Researcher: The target is methenyltetrahydrofolate cyclohydrolase from Alistipes sp., possibly just one domain of it: MPKSTDAEKVLRTEAIQAATQYATEVPLRTMRVAYSAFDLLEAMAKDGNPNSLSDAGVGALAIRSAVYGAYMNVLINSADLKDLILAGNLTAEAQAIFEKTKEREISITDSIFKILKSRR

The starting nanobody, numbered sequentially like the target, is: QVQLQESGGGLVQPGGSLRLSCAASGRTISDVFMSWFRQAPGKEREFVAVAIWIVDITFYADSVQGRFTVSRDDAKNTVYLQMNSLKPEDTAVYYCAIYDAGPGGPSYRYWGQGTQVTVSS

Co-folded model of the target and the binder:
């Protein structure tokens, strides 16, 4: 049987790892929610209204900022996970959202600038 | 189980103000996209406003821009629509809704029962 001290070390390590997993998953959920806002922004921007276009552009930049900050927190916290498969799965999802966010932000803002620059 | 309950509607004179409330349960309002819609008699439901709280952005329909403001109280899990300078054209049943992901893509999946706003000249 393991000694009481050994059992205490195992329980402490498990508690720290559970907390680290939670600390990684919270910003990952932020990334998912923020990314989903692009669909709403694109729907609003289809209206073509100048007032809505600038709001959509600001929104796209804000989504990118929120995703980038949350991605940094995913990377920071996941580095402390001992379960490398779990860490790999979490960071792979985060990286996919991060890359898609760059593409969608640029697509939206480029589209808006083309419209705004063509107005006289 | 997600539920939305609107309140605060009523009868008001042109130029007056009302504040509508949308109390949510089953979901935290800061985690979702809350929208207001309205439907006048014999007309299709139309968009009024949407709040994207996670990035602190709100969009308004042109017909209400500058007159209506969306806000929230996270402690009460409640979203508000402050309606100022009301016009007879604002007469409608007002609905709150949650835009969410799900089967078939993102859509407005949860709706309240509505609250009547009447602006009489």
């Amino acid at each position: 049987m393991p000694k009481s001290t050994d059992a205490e070390k195992v329980l402490r390590t498990e508690a720290i790892q559970a907390a680290t997993q939670y600390a990684t998953e919270v910003p990952l959920r932020t990334m998912r929610v923020a990314y989903s806002a692009f669909d709403l922004l694109e729907a609003m921007a289809k209206d073509g209204n100048p007032n809505s276009l600038s709001d959509a552009g600001v929104g796209a930049l804000a989504i990118r900022s929120a995703v980038y900050g949350a991605y940094m927190n995913v990377l920071i916290n996941s580095a402390d996970l001992k379960d490398l498969i779990l860490a790999g799965n979490l960071t792979a999802e985060a990286q996919a959202i991060f890359e898609k966010t760059k593409e969608r932000e640029i697509s939206i803002t480029d589209s808006i600038f083309k419209i705004l620059k063509s107005r006289r | 189980q997600v539920q939305l309950q609107e309140s605060g509607g009523g009868l008001v004179q042109p130029g007056g103000s009302l504040r509508l409330s949308c109390a949510a349960s089953g979901r935290t309002i800061s985690d979702v996209f809350m929208s207001w819609f309205r439907q006048a008699p014999g007309k299709e439901r139309e968009f009024v406003a949407v709040a994207i709280w996670i990035v602190d952005i709100t969009f308004y329909a042109d017909s209400v821009q500058g007159r209506f403001t969306v806000s929230r109280d996270d402690a009460k899990n409640t979203v508000y629509l402050q309606m100022n300078s009301l016009k007879p054209e604002d007469t409608a049943v007002y609905y709150c809704a949650i835009y969410d992901a799900g089967p078939g893509g993102p859509s407005y999946r949860y709706w309240g029962q509505g609250t009547q706003v009447t602006v009489s000249s």

Modeller: All structures here are computed, and so is every verdict on whether a change strengthens binding, weakens it or leaves it alone; none is measured.

Researcher: The first round is D31N in CDR1, where the binder's Asp31 forms a salt bridge with the target's Arg29. What happens?

Modeller: The change is predicted to diminish binding, and the variant has no reliable pose. Asparagine is about the size of aspartate but neutral, so the lost attraction to Arg29 is the likely cause. The starting design remains the baseline.

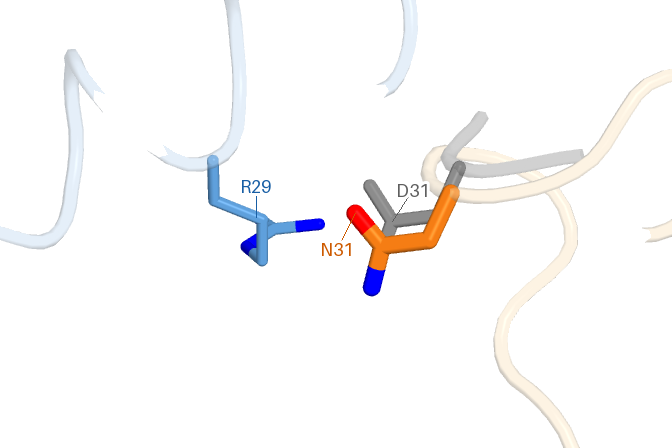
D31N beside the target's Arg29, with the old side chain in gray, the new one in orange and target residues in blue. Only one of the repeated predictions is pictured each time, with dashes for its possible hydrogen bonds; some don't hold up in repeat predictions, and the text doesn't count them.

Researcher: What about V55M in CDR2? The binder's Val55 rests against the target's Ala62.

Modeller: It is predicted to diminish binding sharply, so valine stays. The binder cannot be placed with confidence. A short, branched side chain can fit closely against an alanine on a helix, and the longer methionine may simply lack room.

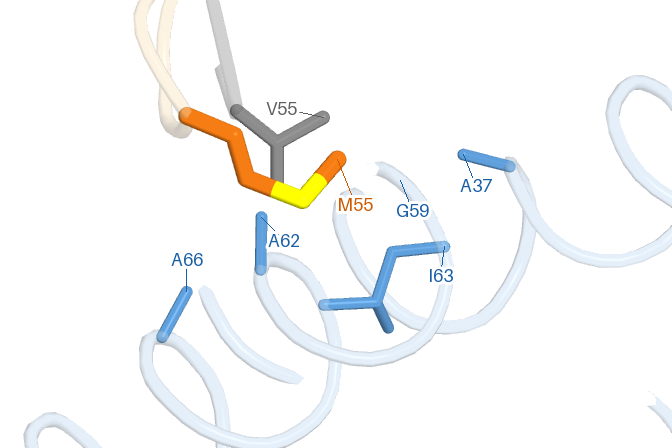
V55M with the target's Ala37, Gly59, Ala62, Ile63 and Ala66.

Researcher: Also in CDR2, Phe59 lies against the target's Leu41, Met44 and Asp55. How does F59K fare?

Modeller: Predicted binding diminishes, and no dependable pose emerges. Lysine could in principle pair with Asp55, but it probably cannot replace a flat, nonpolar ring covering leucine and methionine. The baseline keeps Phe59.

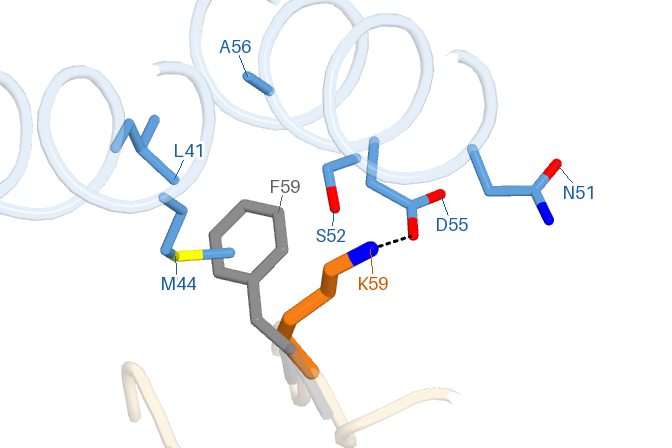
F59K among the target's Leu41, Met44, Asn51, Ser52, Asp55 and Ala56.

Researcher: This round combines I52Y and V55L in CDR2 with P106N in CDR3. Ile52 sits on the target's Ala37 and Leu40, Val55 meets its Ala62, and Pro106 only grazes its Asp39.

Modeller: Together they are predicted to diminish binding greatly, and none is kept. The pose is uncertain. Two larger CDR2 side chains might crowd the target's helices, but this round cannot assign blame to any one change.

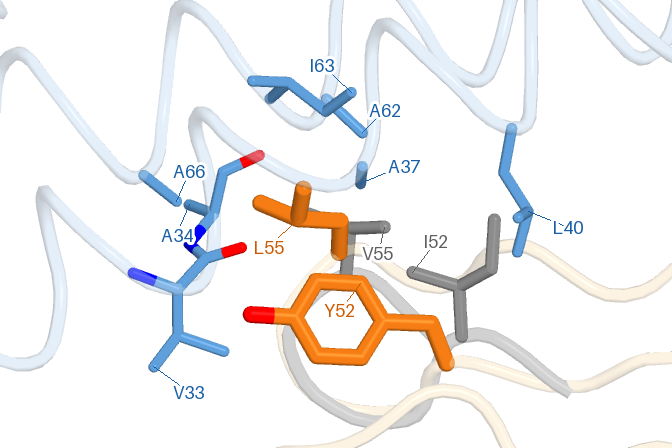
I52Y and V55L with the target's Val33, Ala34, Ala37, Leu40, Ala62, Ile63 and Ala66.

Researcher: And I57L? Ile57, in CDR2, just brushes the target's Val58, Gly59 and Ala62.

Modeller: That one is predicted to boost binding and becomes the baseline. Leu57 packs against Val58. Leucine is as large and as nonpolar as isoleucine but branches farther from the backbone, which may let it reach the valine more comfortably.

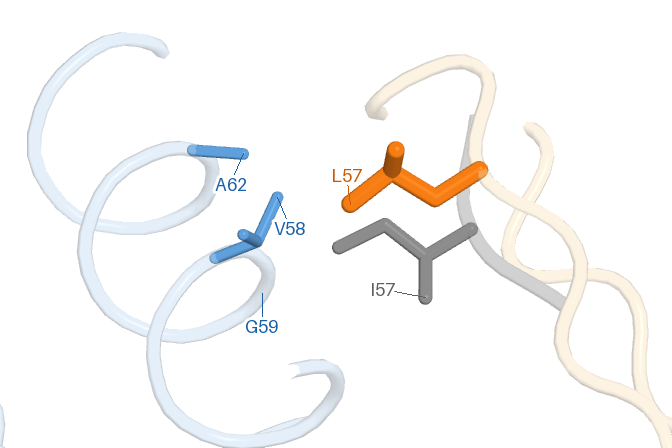
I57L next to the target's Val58, Gly59 and Ala62.

Researcher: What does V32G do? The binder's Val32, in CDR1, has no consistent contact with the target.

Modeller: The prediction is diminished binding, with no trustworthy pose, so Val32 is retained. Target contacts do not explain this. Valine may support the loop's shape, whereas glycine removes the side chain and frees the backbone.

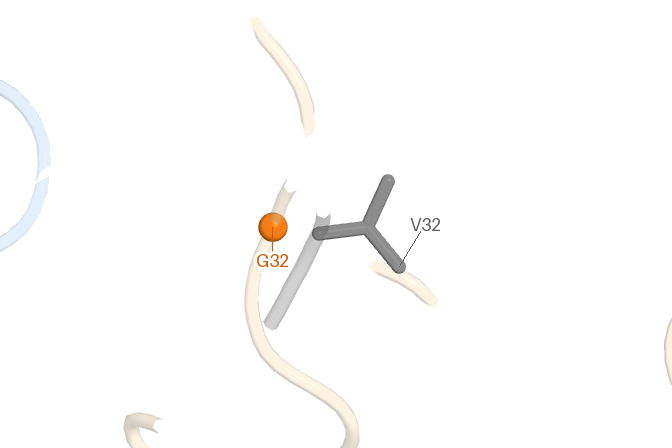
V32G, with no target residue near enough to be drawn.

Researcher: Its neighbor Phe33 covers the target's Val33, Ser36, Ala37 and Leu40. What comes of F33N?

Modeller: A boost in binding is predicted, and Asn33 joins the baseline. It hydrogen-bonds to the target's Ser36 and the backbone of its Val33, while still touching Leu40. A small amide probably suits this spot because it satisfies polar groups that a phenyl ring can only cover.

Other contacts adjust too. The binder's Ile52 gains the target's Leu41 and Val55 gains Ile63, while Ile54 loses Thr30 and Leu57 loses Val58. The binder's Arg27 also comes near the target's Arg29, a like charge.

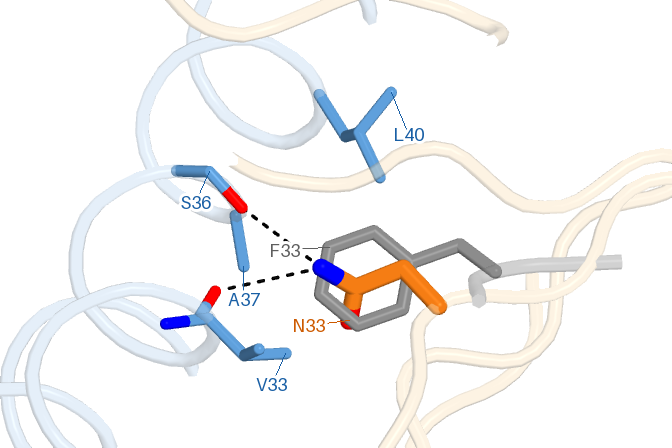
F33N with the target's Val33, Ser36, Ala37 and Leu40.

Researcher: Now Y99E, G104Y and P106G, all in CDR3. Tyr99 touches the target's Ser36, Asp39 and Leu40, with a hydrogen bond to Asp39. Gly104 has no lasting contact, and Pro106 at this stage rests on Ser36.

Modeller: The trio is predicted to boost binding, and all three carry forward. The pose shifts. Tyr104 lies against the target's Ala92, Glu93 and Ala96, with backbone hydrogen bonds to its Glu93 and Lys100. Of the old tyrosine's partners, the binder's Glu99 keeps only Leu40, and Gly106 makes no stable contact.

Elsewhere, the binder's Val50 picks up the target's Leu40 as Ile52 leaves it, Ile54 regains Thr30, and Phe59 reaches Gly59. Val55 loses Ile63, and the two arginines separate. The aromatic ring reaching another helix is an appealing explanation, but no change is tested alone, so the credit belongs to the set.

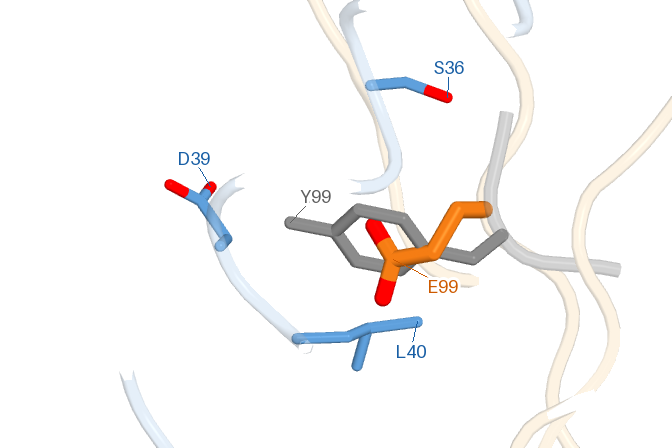
Y99E with the target's Ser36, Asp39 and Leu40.

Researcher: What about I52Y by itself? Ile52 now contacts the target's Ala37 and Leu41.

Modeller: Predicted binding diminishes steeply, and the binder finds no convincing pose. Tyrosine is probably too bulky for this nonpolar spot against the helix. That fits the earlier combination containing I52Y, without clearing the other two changes there. Ile52 stays.

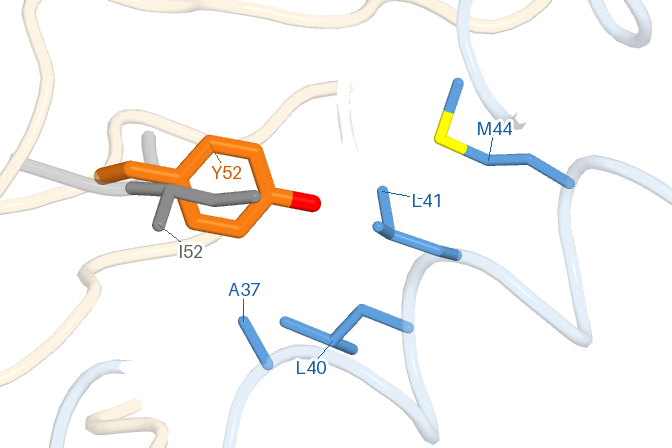
I52Y with the target's Ala37, Leu40, Leu41 and Met44.

Researcher: And F59Y? The binder's Phe59 currently touches the target's Leu41, Met44, Asp55 and Gly59.

Modeller: It is predicted to diminish binding severely, leaving the baseline as it is. Again the pose is unresolved. Tyrosine adds only a hydroxyl, which may clash or be buried without a partner. Taken with the lysine result, this suggests that the site favors a wholly nonpolar ring.

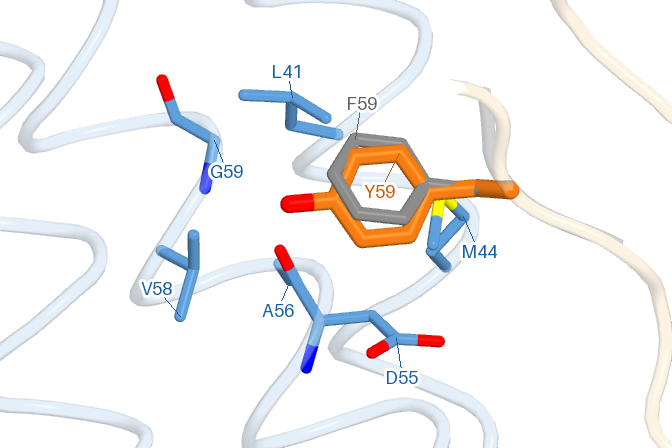
F59Y with the target's Leu41, Met44, Asp55, Ala56, Val58 and Gly59.

Researcher: R109E reverses a charge in CDR3, where Arg109 makes only glancing contact with the target's Leu40. What is the effect?

Modeller: Binding is predicted to stay about the same, and the change is not adopted. Glu109 has no regular target contact, and the binder's Arg27 again approaches the target's Arg29. Position 109 seems too peripheral for its charge to matter much.

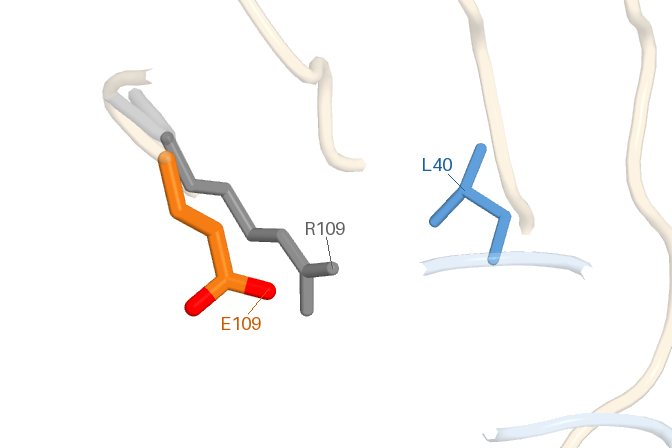
R109E near the target's Leu40.

Researcher: Pro103, in CDR3, leans on the target's Arg32. How does P103L compare?

Modeller: Predicted binding is essentially unchanged, so proline remains. Leu103 keeps the Arg32 contact and adds the target's Glu93. Both are charged and probably exposed, so extra nonpolar contact with them may be worth little.

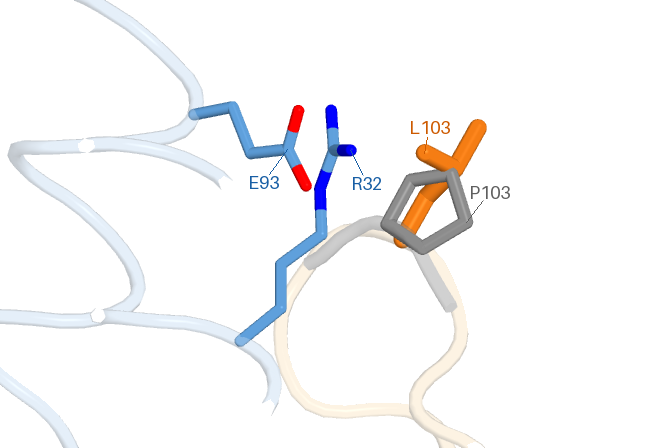
P103L with the target's Arg32 and Glu93.

Researcher: What of G102L, one position earlier? Gly102 lightly touches the target's Arg32 and Glu93.

Modeller: It is predicted to neither boost nor diminish binding appreciably. Leu102 only skims Arg32, and the binder's Glu99 trades the target's Leu40 for Ser36. The added side chain apparently finds no pocket to fill, and the baseline keeps glycine.

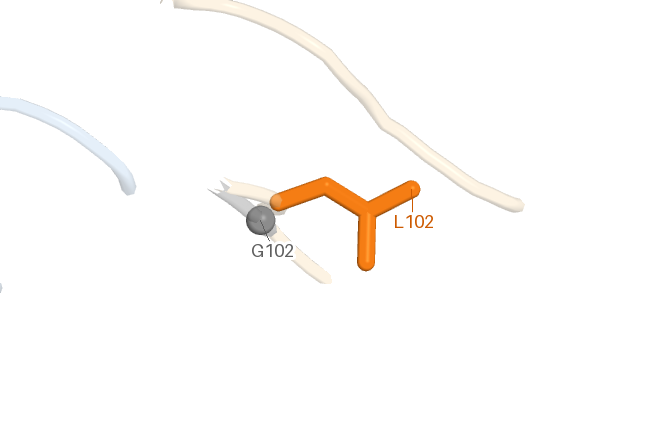
G102L, with no target residue close enough to be shown.

Researcher: Back at Pro103, which rests on the target's Arg32, what does P103K do?

Modeller: The prediction shows no real difference in binding, and the baseline stands. Lys103 packs against the target's Glu93 instead of Arg32, but no salt bridge appears. With proline, leucine and lysine all comparable, this position looks tolerant.

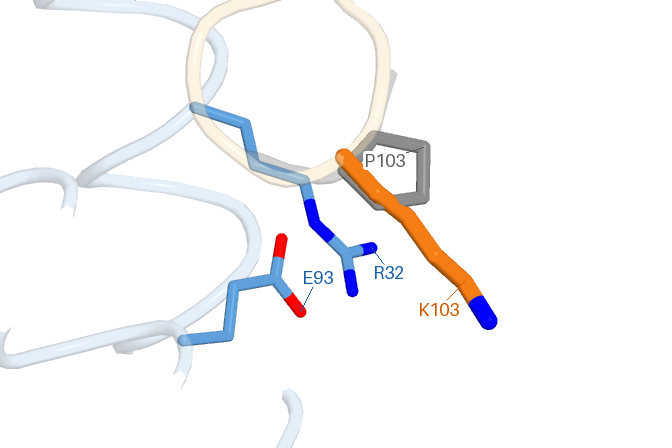
P103K with the target's Arg32 and Glu93.

Researcher: Consider V55R and F59N in CDR2 with E99S in CDR3. Val55 contacts the target's Ala62, Phe59 its Leu41, Met44, Asp55 and Gly59, and the binder's Glu99 its Leu40.

Modeller: This combination is predicted to diminish binding substantially and is dropped. The binder takes a different pose. Arg55 lies against the target's Ala96 and Lys100 and forms a salt bridge with the target's own Glu99. Asn59 hydrogen-bonds to the target's Asn89, and Ser99 grazes its Arg32. These polar contacts probably cannot make up for the lost nonpolar packing, though the three effects cannot be separated.

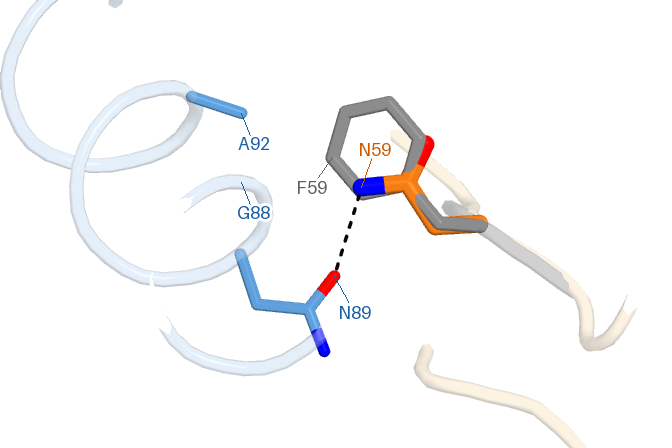
F59N with the target's Gly88, Asn89 and Ala92.

Researcher: Which design is best overall?

Modeller: The one carrying F33N, I57L, Y99E, G104Y and P106G. It is predicted to bind far better than the start, and its modelled interface is confident: QVQLQESGGGLVQPGGSLRLSCAASGRTISDVNMSWFRQAPGKEREFVAVAIWIVDLTFYADSVQGRFTVSRDDAKNTVYLQMNSLKPEDTAVYYCAIEDAGPYGGSYRYWGQGTQVTVSS

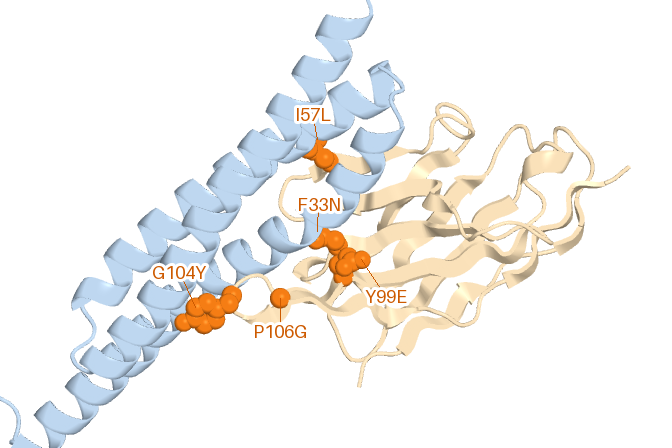
The whole final complex, with the target in pale blue, the binder in pale orange and side chains that differ from the start as orange spheres.

Researcher: So what does this target want from a binder?

Modeller: The predictions favor closely fitted nonpolar side chains against its helices. In CDR2, that means Ile52 on the target's Ala37 and Leu41, Val55 on its Ala62, and Phe59 over its Leu41 and Met44. Leucine is preferred at binder position 57, although its Val58 contact does not persist. The binder's Phe47, Val50 and Ile54 add packing, and its Asp62 hydrogen-bonds to the target's Asn49, but these four are never varied.

In CDR1, the predictions favor asparagine at 33, bonding to the target's Ser36 and Val33 backbone, along with valine at 32. They also favor aspartate at 31, though its starting salt bridge is not among the final contacts. In CDR3, Glu99, Tyr104 and Gly106 are favored as a group, with the tyrosine on the target's helix around Glu93. The changes tried at binder positions 102, 103 and 109 make little difference.

What they argue against is extra bulk at binder positions 52 and 55, a charge or even a hydroxyl at 59, glycine at 32, and trading the nonpolar core for polar contacts elsewhere.